The starting design was a helical minibinder of 91 residues, modelled against the DNA mismatch repair protein MutS from Verrucomicrobiaceae, possibly a single domain of it. Nothing here was measured in a binding experiment: every structure and every effect is a prediction.

Target sequence: MDDEEPVEILIRDEIDLHTFRPNEIGELLPEYFHACREKGILAVRVIHGKGTGTLREGVVRLLDKLPEVESYQAAGAGSGGWGATWVYLAPL

Starting binder: SRRVRREAREAYRLLGEAFKSSPMFLVIDRKFRDAVDGSPGLSDEIVARRLRQLIALAEAHLASDDPGEHQRILDQVLGTLDAFGADVAAQ

Structure prediction before any mutation:
């Protein structure tokens, strides 16, 4: 019997980072990727928007440091294009 | 202690109610579990103080509909959990 209600967050193959500050993203992405890996989701579309590119640059710097990230590439036009990055994760 | 475990369950429940729709709850959950799992070496007083801080913050979040206040409360929750973790690490 569960003593607590489930978390409403849906773990999926995408996450939208528009509403989060850079310091929040640095803590969030490792946790979200871990949750994805637990579900066998190893390709995640990270949505950061086009803006000035500041958020994208911060996300890319974080991805470069995360050992669970095998590779990443800008999404194609049909996948959000220049406002999103596909991230490919090592399995657990 | 039994009191500490009861307060931990209440703090976690309220944090979930306050933040359950935000991906940031993944961060809160991880930090909370690490702090509580590491806490048996801490005095009940230290642990209870941190848990009461978290309860008060979650209640303030639930009582407010101001996004700016919600952001400030999140920062304080994370800061409180970080301080809790630092107390555990100093053991």
């Amino acid at each position: 019997m569960d003593d607590e209600e489930p978390v409403e967050i849906l773990i999926r193959d995408e996450i939208d980072l528009h509403t989060f500050r850079p310091n929040e993203i640095g803590e969030l992405l490792p946790e979200y990727f871990h949750a994805c890996r637990e579900k066998g989701i190893l390709a995640v579309r990270v949505i950061h928007g086009k803006g000035t590119g500041t958020l994208r640059e911060g996300v890319v710097r974080l991805l470069d440091k995360l050992p669970e990230v095998e590779s990443y590439q800008a999404a194609g036009a049909g996948s959000g294009g220049w406002g999103a990055t596909w991230v490919y994760l090592a399995p657990l | 202690s039994r009191r500490v475990r009861r307060e931990a369950r209440e703090a976690y429940r309220l944090l979930g109610e306050a933040f359950k729709s935000s991906p940031m709850f993944l961060v809160i959950d991880r930090k909370f579990r690490d702090a509580v799992d590491g806490s048996p070496g801490l005095s009940d007083e230290i642990v209870a103080r941190r848990l009461r801080q978290l309860i008060a913050l979650a209640e303030a979040h639930l009582a407010s509909d101001d996004p700016g206040e919600h952001q400030r409360i999140l920062d304080q929750v994370l800061g409180t959990l970080d301080a809790f973790g630092a107390d555990v690490a100093a053991q």

The binder's second helix lay across the target, with P23, M24, L26 and V27 against a patch that included the target's I9, F20, L28 and Y32. Along the same helix, R30 and K31 formed salt bridges with target E31 and E27. The binder's fourth helix faced target R21 and E24, while its loop residue K20 met target E8.

Each candidate carried a substitution in the binder and was compared with the parent, the best design up to that point.

The first candidate was V27A, at a second-helix valine that rested on target E27 and L28. It ranked far lower, and no reliable model of the complex emerged. Alanine lacks valine's two branching methyl groups, so it probably left a gap in the interface.

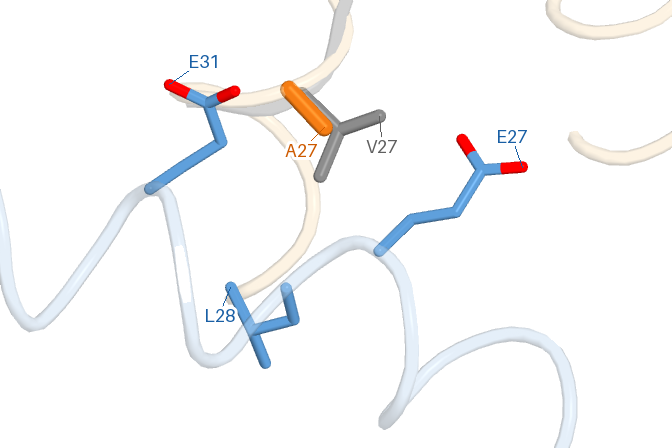
V27A overlaid on the parent's pose near target E27, L28 and E31, with the old side chain gray, the new one orange and target residues blue. Here and below, any dashes link polar atoms that lie close in one sampled model; the description keeps to bonds found in a majority of the models.

P23L replaced a proline in the second helix that touched target F20 and L28. Predicted affinity was higher, and this became the parent. The leucine reached target I15, while binder L26 gained contact with target A35 and binder R9 paired with target E4. Binder K20 gave up its backbone hydrogen bond to target E8. The longer hydrophobic side chain likely filled space that proline could not, with the binder settling a little differently around it.

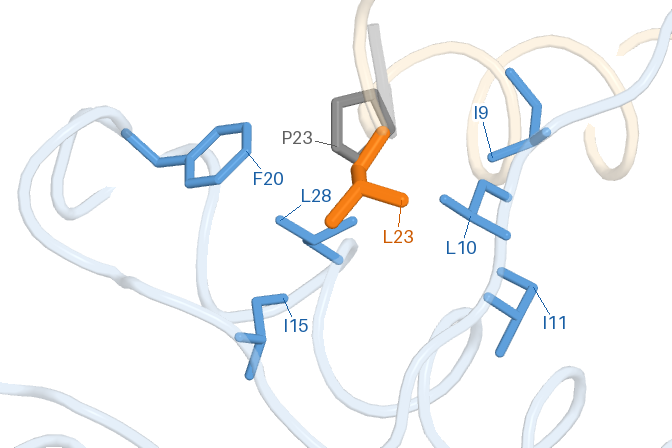
P23L among target I9, L10, I11, I15, F20 and L28.

In this parent, the binder's loop residue K20 lay against target V7. Exchanging it for methionine, K20M, was predicted to destabilize the complex greatly. Methionine still touched V7, but binder L26 lost target E31 and A35. The lysine's charge may have helped position the binder on this acidic target, though the local contacts did not reveal a cause.

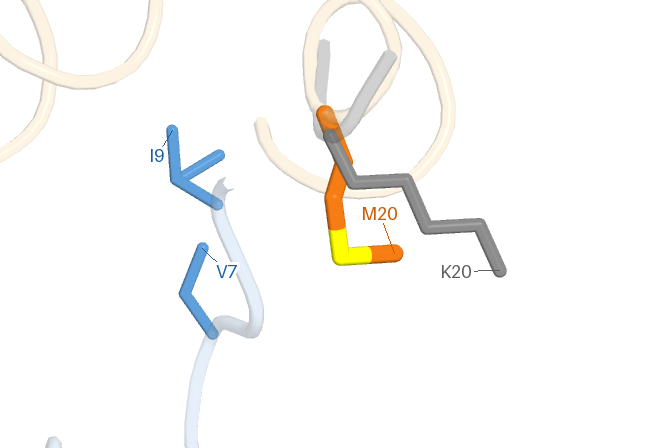
K20M beside target V7 and I9.

V27A was then tried with L23 in place, the valine still meeting target E27 and L28. This candidate ranked far below the parent. Alanine kept E27 but no longer reached L28, and neighboring binder L26 lost target I11 and A35. Both results at this position suggested that valine's bulk was needed to seat the helix.

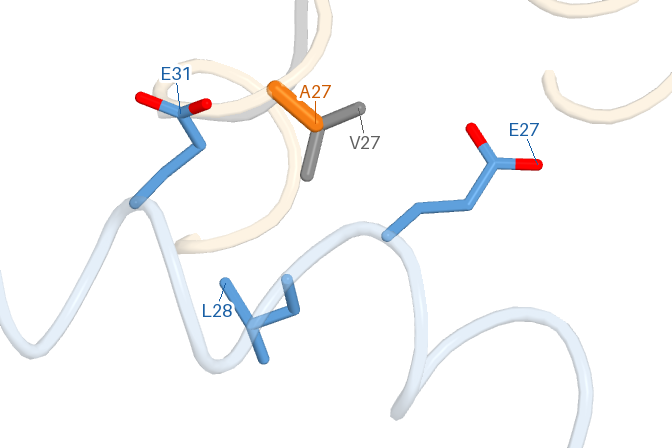
V27A with target E27, L28 and E31.

L23A shortened the binder leucine that contacted target I15. Predicted affinity fell. The alanine touched target F20 and L28, as proline had, while binder L26 lost target E31 and A35, and binder Q71 lost its hydrogen bond to target E24. Of the residues tried here, only leucine extended to I15, which probably explains its advantage.

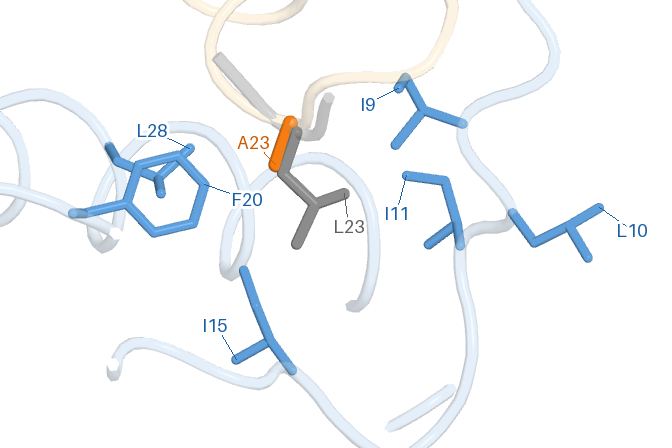
L23A surrounded by target I9, L10, I11, I15, F20 and L28.

Next door, binder M24 nestled against target F20, E24 and L28. The M24Q candidate ranked much lower. Glutamine kept F20 and made a hydrogen bond to E24, and binder R30 gained a salt bridge with target E27, but the residue's contact with L28 disappeared. A polar amide was apparently a poor substitute for methionine between two greasy side chains, even with a hydrogen bonding partner.

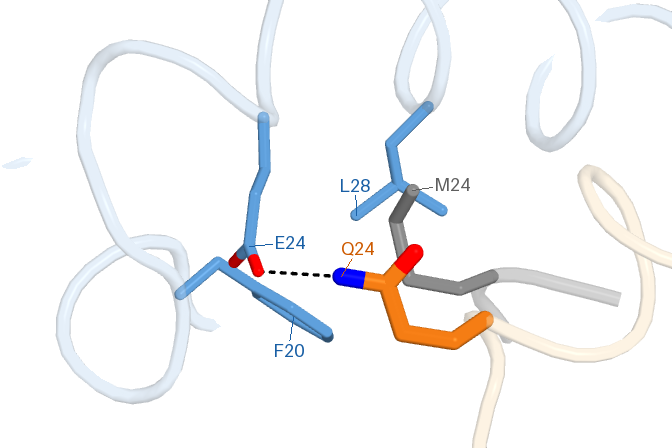
M24Q next to target F20, E24 and L28.

F25R put arginine in place of a second-helix phenylalanine that covered target V7 and I9. It was predicted to destabilize the complex. Arginine retained only I9, binder L26 lost target I11 and A35, and the salt bridge from binder R9 to target E4 broke. These nonpolar target residues likely suited an aromatic ring better than a flexible, charged chain.

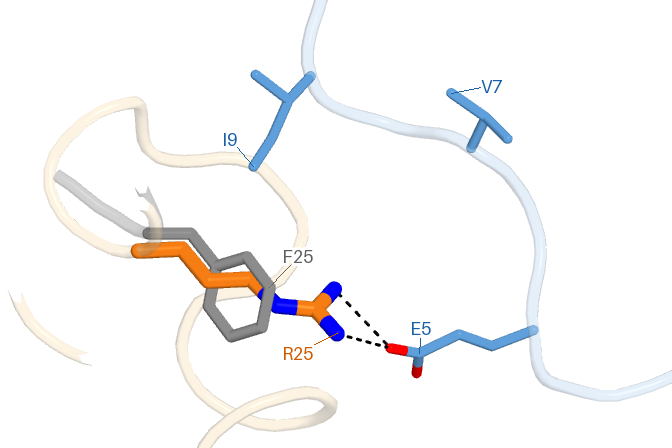
F25R alongside target E5, V7 and I9.

K31V changed the binder lysine that formed a salt bridge with target E27. Predicted affinity was far lower, and the binder's placement was too uncertain to assign new contacts. Valine can neither reach as far as lysine nor balance a carboxylate, and it is less comfortable in a helix, so several effects could have contributed.

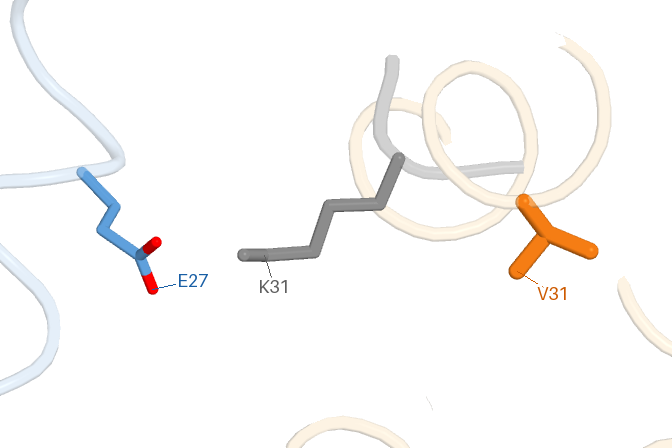
K31V superimposed on the parent's pose, with target E27.

On the binder's fourth helix, D75 paired with target R21 while sitting close to the like charge of target E24. With D75W, the ranking dropped sharply. Tryptophan leaned on R21 but could not form the salt bridge. That pairing seemed to be worth more than relief from the nearby repulsion, although the ring's bulk may also have been a problem.

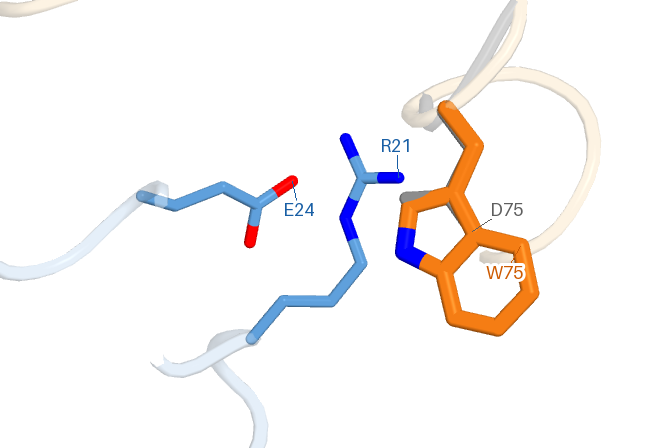
D75W near target R21 and E24, with the old binder overlaid on the new pose.

Binder R30 both lay against target E31 and formed a salt bridge with it. The substitution R30Y was predicted to destabilize the complex severely, and it yielded no dependable binding geometry. Tyrosine offers plenty of surface but no positive charge, which pointed to the lost ion pair as a likely cause.

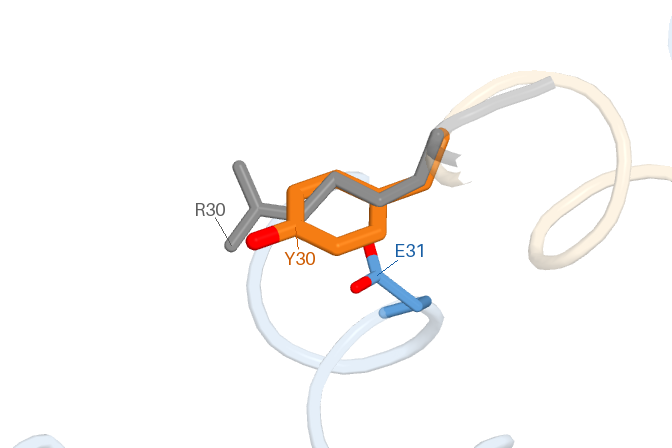
R30Y placed on the parent's pose beside target E31.

G16P altered a glycine in the binder's first helix that only grazed target V7. It ranked far lower, with no well-defined pose. Proline lacks the backbone hydrogen that a helix uses for hydrogen bonding, so it may have distorted the binder or crowded a close approach to the target.

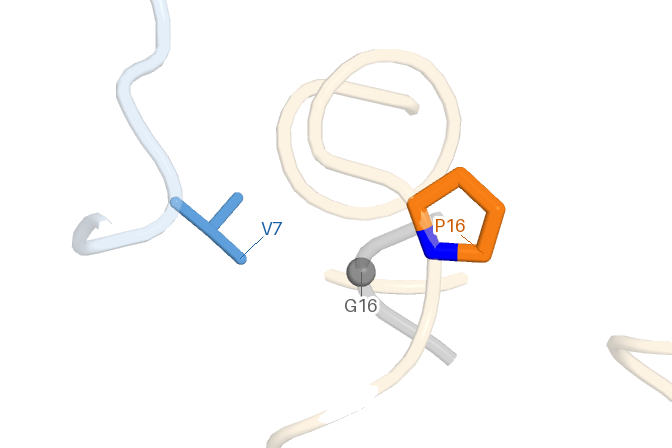
G16P laid over the parent's pose near target V7.

Back on the fourth helix, binder Q71 touched target R21 and donated a hydrogen bond to target E24. Q71R ranked higher and was carried forward, making the parent P23L+Q71R. The arginine stayed against R21 despite their like charges, and binder D82 now sat near target E27, another like-charged pair. These contacts did not explain the gain, though attraction to the nearby E24 was a plausible contributor.

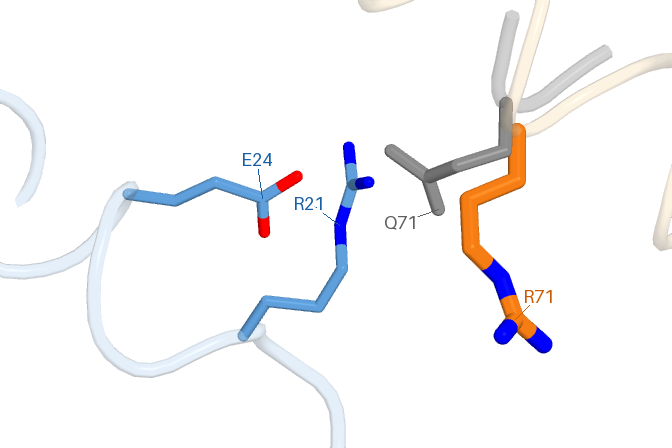
Q71R with target R21 and E24.

R30Q returned to the binder arginine that rested on and paired with target E31. Predicted affinity was much lower, and the complex could not be modelled with confidence. Glutamine is polar and can make hydrogen bonds, but it is shorter and neutral. Since tyrosine had fared similarly, the position appeared to need a long, positively charged side chain.

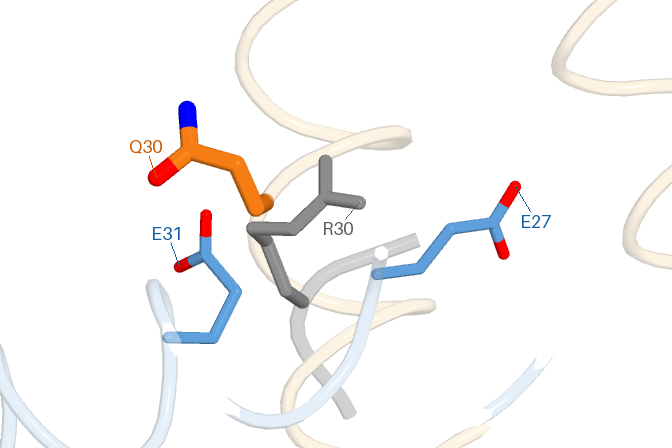
R30Q near target E27 and E31.

L78R replaced a leucine in the binder's fourth helix that had no consistent contact with the target. It was predicted to stabilize the complex and joined the parent. Arginine hydrogen bonded to both the backbone and side chain of target N23, lay along target E24 and formed a salt bridge with target E27. These new interactions presumably outweighed its proximity to the positive target R21 and the loss of a contact between binder L23 and target F20.

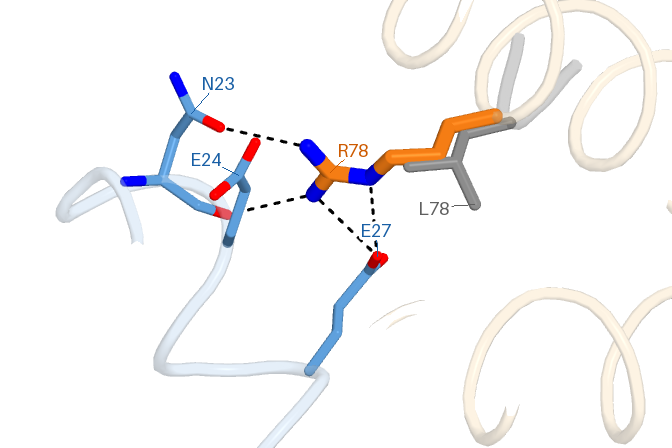
L78R facing target N23, E24 and E27.

E10R reversed the charge of a residue in the binder's first helix, also without a lasting target contact. The ranking was essentially unchanged, and the parent was kept. The arginine found no partner either, suggesting that positive charge did little unless it was within reach of the target.

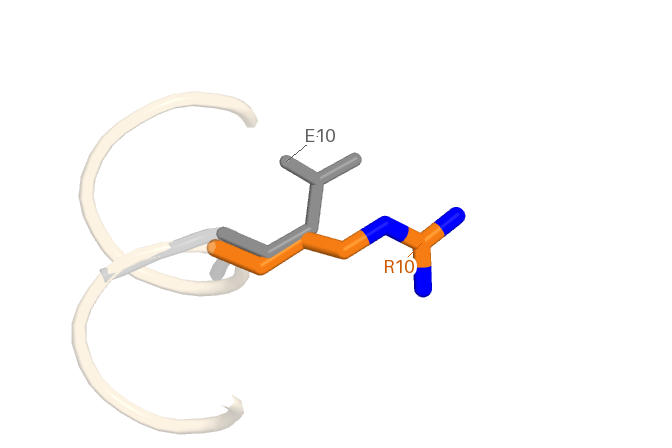
E10R, with no target residue close enough to be drawn.

By now, binder K20 only brushed target V7 and I9 from its loop. The K20N candidate ranked lower. Asparagine made the same faint contacts, which left the decline unexplained. Like methionine, it removed a positive charge, so a longer-range attraction to the target may have been lost.

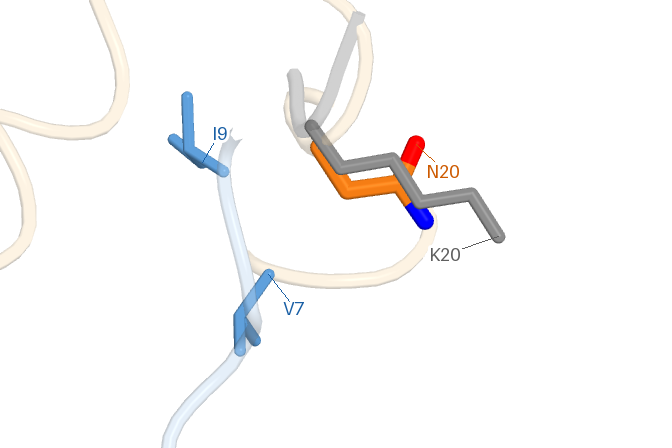
K20N close to target V7 and I9.

The best design overall was P23L+Q71R+L78R. It ranked far higher than the starting design and had a confidently modelled interface, in which binder R71 also formed a salt bridge with target E24.

Final binder: SRRVRREAREAYRLLGEAFKSSLMFLVIDRKFRDAVDGSPGLSDEIVARRLRQLIALAEAHLASDDPGEHRRILDQVRGTLDAFGADVAAQ

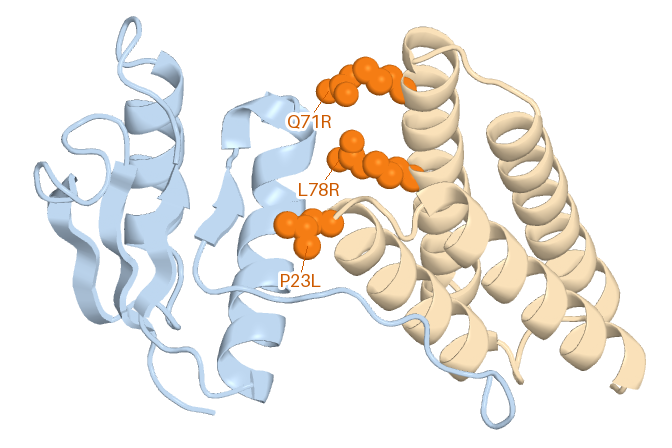
The whole final complex, with the target pale blue, the binder pale orange and side chains that differ from the start as orange spheres.

For this target, the predictions favored a well-filled hydrophobic center on the binder's second helix. That meant leucine at 23 to reach target I15, methionine at 24 against target F20 and L28, phenylalanine at 25 over target V7 and I9, and valine at 27 against target L28. Binder L26 was never varied, but it spanned target I9, I11, E31, Y32 and A35.

Around that center, the predictions favored charges with specific partners: binder R30 for target E31, binder K31 and R78 for target E27, binder R71 for target E24, and the negative binder D75 for target R21. Lysine was also preferred at binder position 20, for less obvious reasons. The changes to avoid were shrinking the central side chains or making them polar, trading salt bridges for neutral residues, and putting proline at binder position 16. Added arginines raised predicted affinity where they faced the target's acidic helical surface, and made little difference at the site that touched nothing.